Side-chain swaps in an antibody Fv modelled against a bacterial glutaredoxin

The target was a bacterial glutaredoxin, a member of a family of small thiol-disulfide redox proteins. Its site spanned helix, strand and loop surfaces, mixing polar and charged side chains with hydrophobic ones.

Target sequence: MSSVPVLMYSTPSCPYCRMAESLLRSKGVTPEQIRIDRDPQQRQVMTTRSHGRHTVPQIFIGEQHVGGYDDLAALDKKGLLDGLLRGKS

Starting Fv: VH: EVQLVQSGAEVKKPGESLRISCKGSGYNFTGRPLEWVRQMPGKGLEWMGDIRILLDKATYSPSFQGHVTISADKSISTAYLQWSSLKASDTAMYYCARLFFRLNQLKNYWGQGTLVTVSS VL: DIVMTQTPLSLPVTPGEPASISCKSSQSIVDDEFDVNLLTWYLQKPGQSPQLLIYWASTRASGVPDRFSGSGSGTDFTLKISRVEAEDVGVYYCQNRYNGQFTFGQGTKLEIK

In silico complex, binder last:
């Protein structure tokens, strides 16, 4: 099974982060998580990589910036998420 | 390496439609949003909006909402800026640009610009 | 929408002298809990596309000479050039890159006098 790095910026008390993790796990993927609570440097990196978006989660699949949970779920509904997770570029 | 190549200059009349393009190469085209910036003659830079190509989702500055359409065709790695009815005030240089954070460095790439002239 | 106001709009400078440009935002571009300053500076040389100079208010982009420095936080930001050279002529823009609406300042035209 091809595995593409999946990265999620998160905080401990984030319901949408748990929903995003659950969706990814249903596809056999455990995202690598970067905690941003009270870490200005990681918050700054996340916001820069996410084009000014300052909320969690922010999800990256390989080089693709997916966005938050709503964006991840929308890709799955369109049938596009599985291909991204396999590493189609 | 990373390149953004824009379509050529346009001379149009008010009321005509126009679509200009920005072709990206040297990177994963859908992986990063692409932005459009206007510069009216003798004036400063104005952010118009961007498109998250993976999601086919455009965001507009309030000043441009409803006045232009931002779109992309990922099969040919090309983004578009489009007017359904040009005005003389649309005369400007238009740039596409993208932001890329890699190896703990931010880089910003710009197209060469497309001059659009709208005159009676 | 966040308005970015630059002063001065025109900046004639003798070569070798310092230059300073102010950029103020209409509201804080920092997270209440964290000091995140997504303020960016560009130079547009005559006849060219803009080029990145400074990001995160004070971090120089790759290849930018160390005579350029940025500072500031919240609403007040400054770009400084310690000794202006002829190649520094052009228009300098600040840009807010916080919160998804990436507004530019009006620009500051730097000229050699």
């Amino acid at each position: 099974m091809s595995s593409v790095p999946v990265l999620m910026y998160s905080t401990p008390s984030c319901p949408y982060c748990r929903m995003a993790e659950s969706l990814l796990r249903s596809k056999g993927v455990t995202p690598e998580q970067i905690r941003i609570d009270r870490d200005p440097q990681q918050r700054q990196v996340m916001t820069t990589r996410s084009h000014g978006r300052h909320t969690v989660p922010q999800i990256f699949i390989g080089e693709q910036h997916v966005g938050g949970y709503d964006d991840l779920a929308a890709l799955d509904k369109k049938g596009l998420l599985d291909g991204l997770l396999r590493g189609k570029s | 390496e990373v390149q953004l190549v824009q379509s050529g200059a346009e001379v149009k009349k008010p009321g005509e439609s126009l679509r200009i393009s920005c072709k990206g190469s040297g990177y994963n085209f859908t992986g990063r949003p692409l932005e459009w910036v206007r510069q009216m003659p003798g004036k400063g830079l104005e952010w118009m909006g961007d498109i998250r190509i993976l999601l086919d989702k455009a965001t507009y500055s309030p000043s441009f909402q409803g006045h232009v359409t931002i779109s992309a065709d990922k099969s040919i790695s090309t983004a578009y800026l489009q007017w359904s009815s040009l005005k003389a005030s649309d005369t400007a240089m238009y740039y596409c640009a993208r932001l890329f954070f890699r190896l703990n460095q931010l880089k910003n790439y710009w197209g060469q610009g497309t001059l659009v002239t709208v005159s009676s | 929408d966040i308005v970015m106001t630059q002063t001065p709009l025109s900046l004639p400078v003798t070569p070798g002298e310092p230059a300073s440009i102010s950029c103020k935002s209409s509201q804080s571009i920092v997270d209440d809990e964290f000091d995140v300053n997504l303020l960016t500076w560009y130079l547009q040389k005559p006849g060219q596309s803009p080029q990145l100079l400074i990001y995160w208010a004070s971090t120089r982009a790759s290849g930018v000479p160390d005579r350029f420095s940025g500072s500031g936080s919240g609403t007040d930001f400054t770009l400084k050039i310690s000794r202006v050279e002829a190649e520094d002529v052009g228009v300098y823009y600040c840009q807010n890159r916080y919160n998804g609406q990436f507004t530019f300042g009006q620009g500051t035209k730097l000229e050699i006098k």

All structures and binding outcomes were computed, and none was measured. Residues were numbered sequentially along each chain, not by an antibody convention. Each mutant was built from and compared with the reference, the best design up to that point.

1. With heavy-chain Arg32 to Asp, heavy-chain Phe101 to Val and light-chain Gly100 to Asp, the complex was predicted to be far looser. Arg32 had hydrogen-bonded to the backbone of target Glu63, Phe101 had rested on target Val45, Thr48 and Arg49, and Gly100 had grazed target Gly52. The mutant had no reliable pose, and the swaps' effects could not be separated.

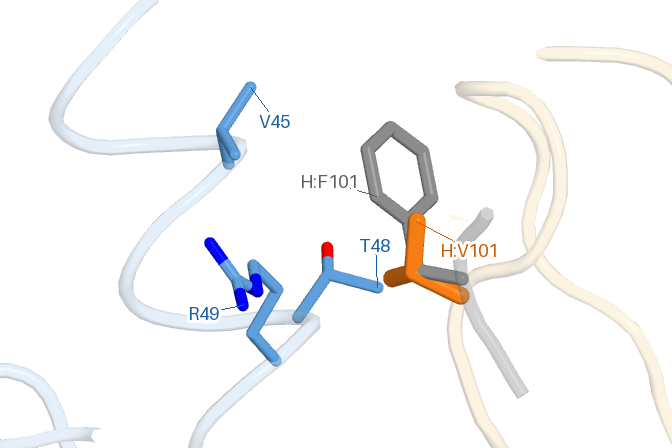
Heavy-chain Phe101 to Val near target Val45, Thr48 and Arg49, with the old side chain gray, the new one orange and target residues blue. Each close-up shows one of several predicted models, with close polar atoms joined by dashes; the text goes by what most predictions agree on, which may be fewer bonds.

2. The sequence containing heavy-chain Leu54 to Met was predicted to bind far more loosely. Leu54, in CDR-H2, had lain against target Gln64 and Leu84, whereas the mutant could not be placed with confidence. Since both residues are hydrophobic, leucine's branched shape probably mattered.

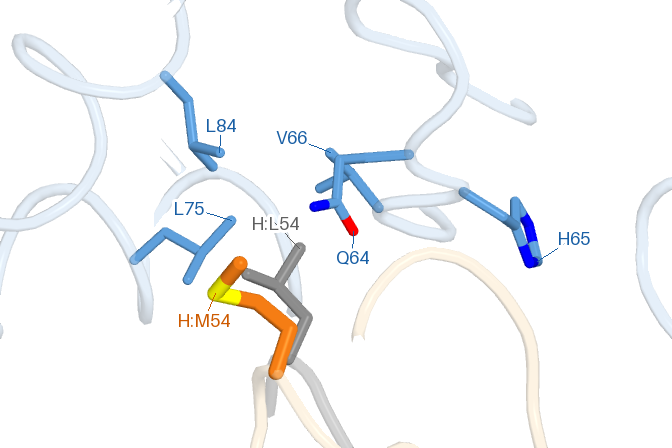
Heavy-chain Leu54 to Met near target Gln64, Val66, Leu75 and Leu84.

3. With heavy-chain Asn28 to Leu, the modelled grip tightened greatly. This CDR-H1 position traded a hydrogen bond to target Gln64 for packing against Glu63 and Gln64. Covering the carbon stems of these polar residues may have been worth more than the bond. The mutant became the reference.

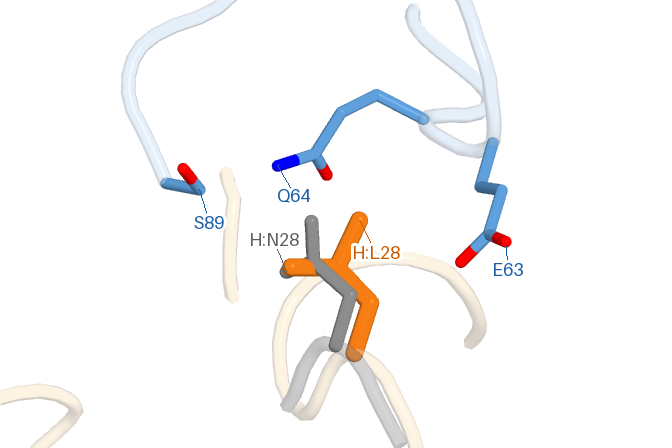
Heavy-chain Asn28 to Leu near target Glu63, Gln64 and Ser89.

4. Heavy-chain Thr30 to Val, Arg32 to Ser and Leu54 to Val were evaluated together and hurt predicted binding severely. No dependable pose emerged. Valine lacked the hydroxyl with which Thr30 had bonded to target Gln64. The other swaps shortened side chains that had reached target Phe60 and His65 (Arg32) and Val66, Leu75 and Leu84 (Leu54). Any of these changes could have contributed.

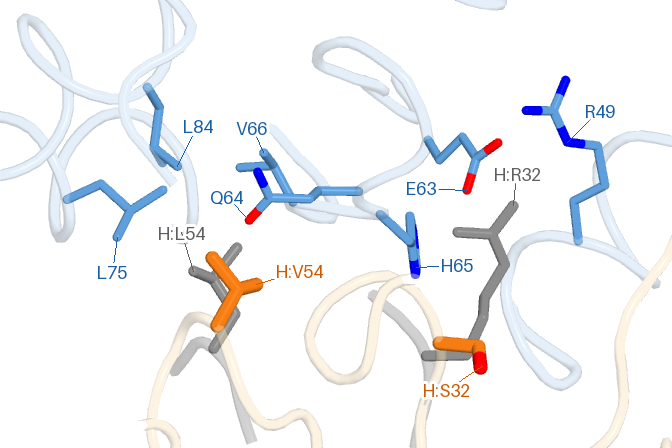
Heavy-chain Leu54 to Val and Arg32 to Ser near target Arg49, His65, Val66 and Leu75.

5. Heavy-chain Arg32 to Gln, heavy-chain Phe101 to Leu and light-chain Asp35 to Asn amounted to a predicted downgrade. Residue 32 gave up backbone hydrogen bonds to target Arg49 and Glu63 and settled against His51, which lost its contacts with heavy-chain Glu35 and Asp50. Leu101 kept phenylalanine's partners, and light-chain residue 35 still only brushed target Gln44. No single cause was isolated.

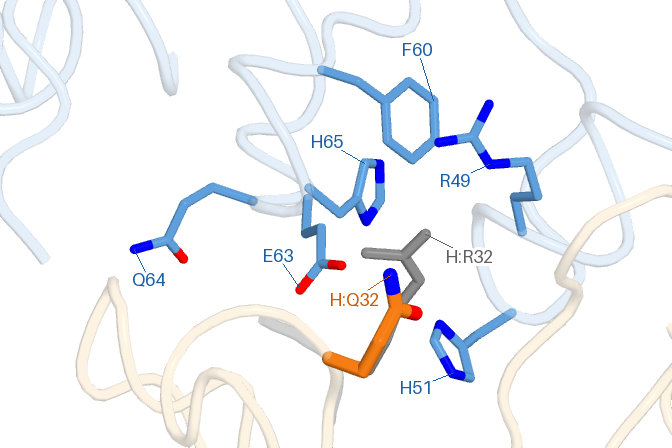
Heavy-chain Arg32 to Gln near target Arg49, His51 and Glu63.

6. With light-chain Asp35 to Phe and Val36 to Tyr, the complex was predicted to be about as tight as the reference. Phe35 found no steady partner, and Tyr36 merely skimmed target Gln44, where valine had packed on Arg43, Gln44 and Thr47. New packing elsewhere, including light-chain Trp56 on target Val45, may have compensated. These CDR-L1 swaps were not kept.

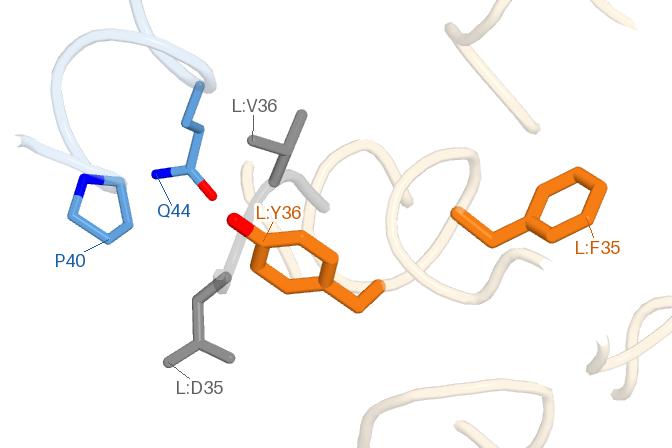
Light-chain Val36 to Tyr and Asp35 to Phe near target Pro40 and Gln44, with the earlier binder laid onto the mutant's pose.

7. The sequence containing heavy-chain Phe101 to Tyr and light-chain Arg97 to Tyr bound far more loosely in the prediction, and its pose was uncertain. An added hydroxyl may have fitted poorly where Phe101 met target Val45, Thr48 and Arg49. Arg97 had only grazed target His51 and Gly52, but might have supported CDR-L3, so the cause remained open.

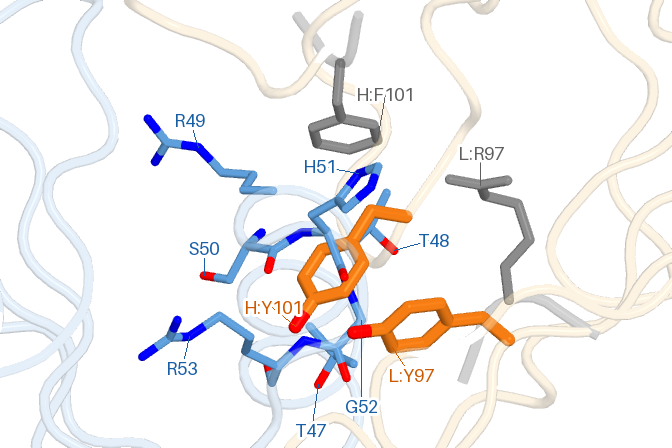
Heavy-chain Phe101 to Tyr and light-chain Arg97 to Tyr near target Thr48, Arg49, His51 and Gly52, laid onto the reference pose.

8. With heavy-chain Arg32 to Gln, light-chain Phe34 to Tyr and light-chain Asn37 to Thr, the predicted grip tightened. Gln32 made only light contact, but removed a positive charge beside target Arg49. Tyr34 stayed on target Arg43 while leaving Pro40, and Thr37 gained a backbone hydrogen bond to target Gln44. Heavy-chain Arg102 also formed a salt bridge with target Glu63. Charge relief may have helped, although Gln32 had also appeared in the weaker mutant 5. All three swaps entered the reference.

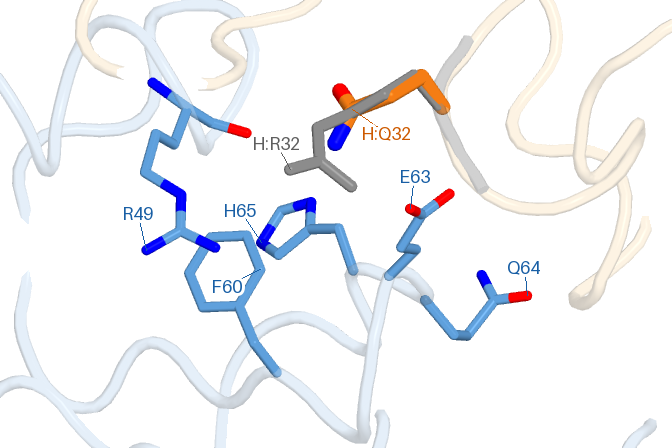
Heavy-chain Arg32 to Gln near target Arg49, Phe60, Glu63 and His65.

9. Heavy-chain Arg52 to Trp and light-chain Tyr98 to Asn neither helped nor hurt predicted binding appreciably. Arg52 had formed a salt bridge with target Asp71 and bonded to the Val66 backbone, but sat near the like-charged Arg53. Tryptophan instead lay against target His51, Arg53 and His65, while Asn98 added a hydrogen bond to target His54. Gains and losses apparently balanced, and the reference stood.

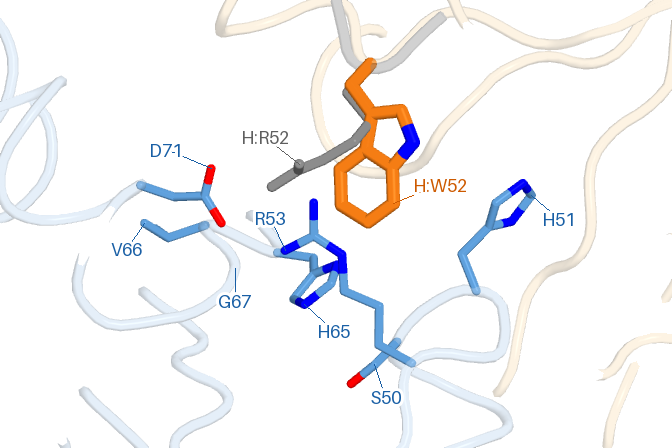
Heavy-chain Arg52 to Trp near target His51, Arg53, His65 and Asp71.

10. Heavy-chain Thr30 to Met, heavy-chain Leu54 to Phe and light-chain Tyr34 to Lys made a large predicted downgrade. Met30 lost threonine's hydrogen bonds to target Gln64, and Lys34 lost the packing on target Arg43, possibly through charge repulsion. Phe54 added contact with target Leu84, but the main-chain bond between heavy-chain Gly31 and target His65 disappeared. The pairing with that target strand may have been disturbed.

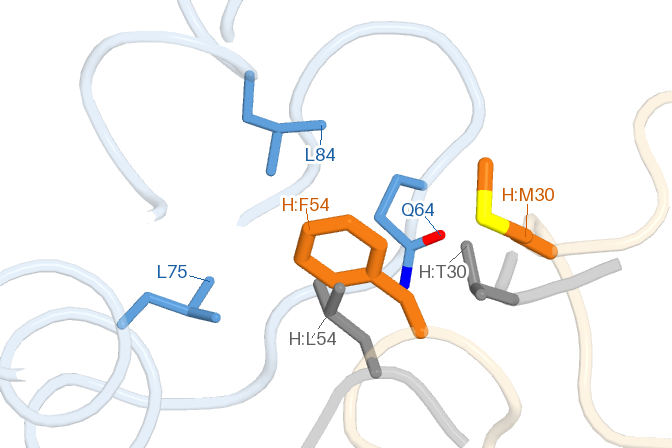
Heavy-chain Leu54 to Phe and Thr30 to Met near target Gln64, Leu75 and Leu84.

11. With heavy-chain Phe101 to Leu alone, the complex was predicted to be looser. This CDR-H3 residue still touched target Val45, Thr48 and Arg49, so its partners did not explain the loss. As in mutant 5, heavy-chain Glu35 and Asp50 let go of target His51. The broad, flat ring may have seated the Fv better against the helix.

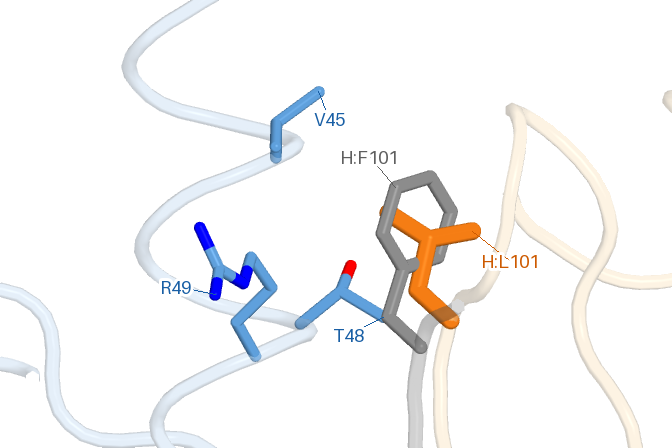
Heavy-chain Phe101 to Leu near target Val45, Thr48 and Arg49.

12. The sequence containing heavy-chain Leu55 to Phe and light-chain Leu38 to Met was predicted to bind more tightly. Phe55 kept target Asp71 and Leu75 and also reached Val66. Met38 extended from target Thr47 to Thr48, although light-chain Trp56 lost its packing there. Both swaps plausibly covered more nonpolar surface, and they were carried forward together without individual credit.

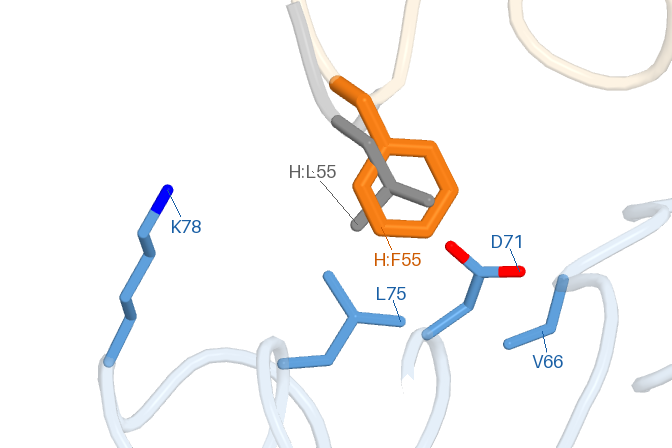
Heavy-chain Leu55 to Phe near target Val66, Asp71 and Leu75.

13. With heavy-chain Phe55 to Pro, the computed grip loosened. Proline left target Val66, Asp71 and Leu75 and barely reached Lys78. Heavy-chain Arg52 also lost its bonds to target Val66 and Asp71, suggesting that proline both uncovered the hydrophobic patch and reshaped CDR-H2.

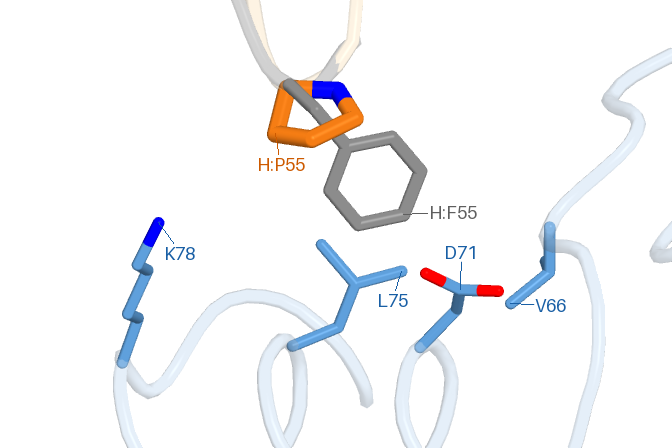
Heavy-chain Phe55 to Pro near target Val66, Asp71, Leu75 and Lys78.

14. Heavy-chain Gly31 to Trp, Phe101 to Leu and Leu106 to Val together hurt predicted binding badly. Trp31 kept the main-chain bond to target His65 and packed on Glu63 and Gln64, apparently displacing heavy-chain Leu28. The salt bridge from heavy-chain Arg102 was lost too. Leu101 no longer reached target Val45, and Val106 retained little of leucine's contact with target Thr48.

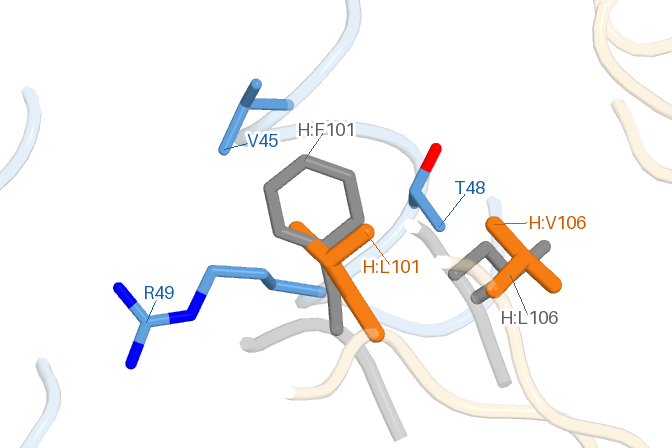
Heavy-chain Phe101 to Leu and Leu106 to Val near target Val45, Thr48 and Arg49.

15. Heavy-chain Gln32 to Glu with light-chain Tyr98 to Ser was a predicted downgrade. Residue 32, bonded to the backbone of target Arg49 in the current reference, switched to His51, and heavy-chain Glu35 and Asp50 again lost that histidine. Ser98 gave up most of tyrosine's packing on target His54. Either change could have accounted for the result.

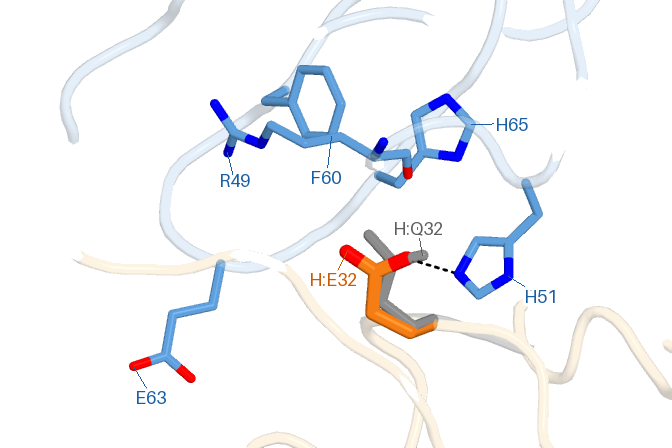
Heavy-chain Gln32 to Glu near target Arg49 and His51.

16. With heavy-chain Gly31 to Ala and Leu54 to Asp, the complex was predicted to be far looser. Ala31 touched target Glu63 but lost the main-chain bond to His65, and heavy-chain Leu28 slipped off target Gln64. Asp54 lost contact with target Leu75, as might be expected of a short, charged residue beside a hydrophobic surface.

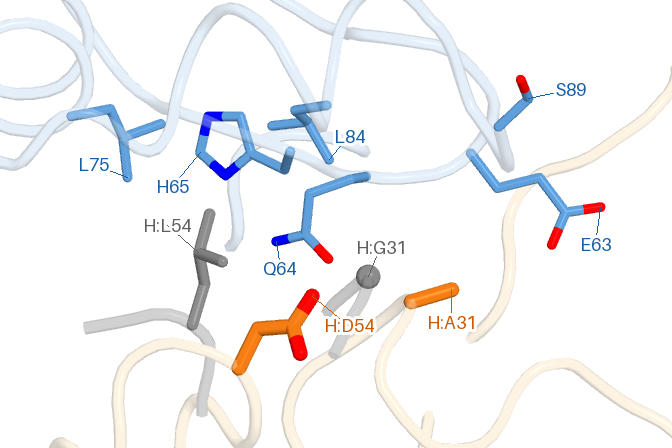
Heavy-chain Gly31 to Ala and Leu54 to Asp near target Glu63, Gln64, His65 and Leu75.

The best design was mutant 12, which had a confidently modelled interface and was predicted to bind far better than the starting Fv. It carried heavy-chain Leu28, Gln32 and Phe55, and light-chain Tyr34, Thr37 and Met38.

Final Fv: VH: EVQLVQSGAEVKKPGESLRISCKGSGYLFTGQPLEWVRQMPGKGLEWMGDIRILFDKATYSPSFQGHVTISADKSISTAYLQWSSLKASDTAMYYCARLFFRLNQLKNYWGQGTLVTVSS VL: DIVMTQTPLSLPVTPGEPASISCKSSQSIVDDEYDVTMLTWYLQKPGQSPQLLIYWASTRASGVPDRFSGSGSGTDFTLKISRVEAEDVGVYYCQNRYNGQFTFGQGTKLEIK

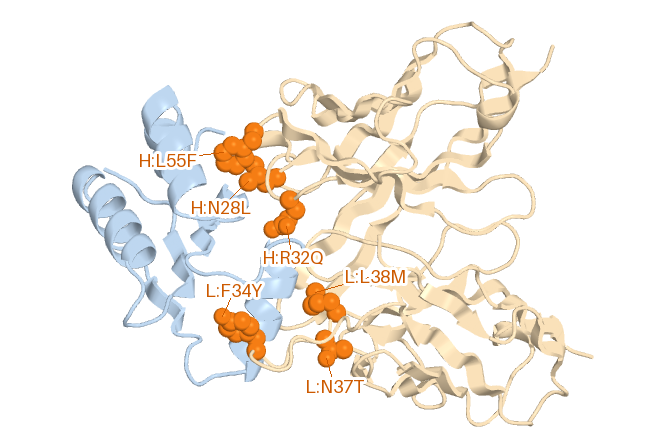
The final complex, with the target pale blue, the binder pale orange and side chains that differ from the start as orange spheres.

Along target Glu63 to His65, the predictions favored heavy-chain Leu28 for packing, Thr30 for hydrogen bonding and Gly31 for close backbone pairing. Around target Val66 and Leu75, they favored branched Leu54 and a large hydrophobic residue such as Phe55 on the heavy chain. On the helix bearing target Val45, Thr48 and Arg49, they favored heavy-chain Phe101, supported by heavy-chain Leu106 and light-chain Met38 and Trp56. Neutral Gln32 on the heavy chain and Tyr34 and Thr37 on the light chain were favored only as a group.

The predictions argued against methionine at heavy-chain 54, proline at 55 and leucine at 101, each tested alone. Replacing heavy-chain Thr30 or Gly31, or detaching heavy-chain Glu35 and Asp50 from target His51, also accompanied weaker predicted binding, though always alongside other changes.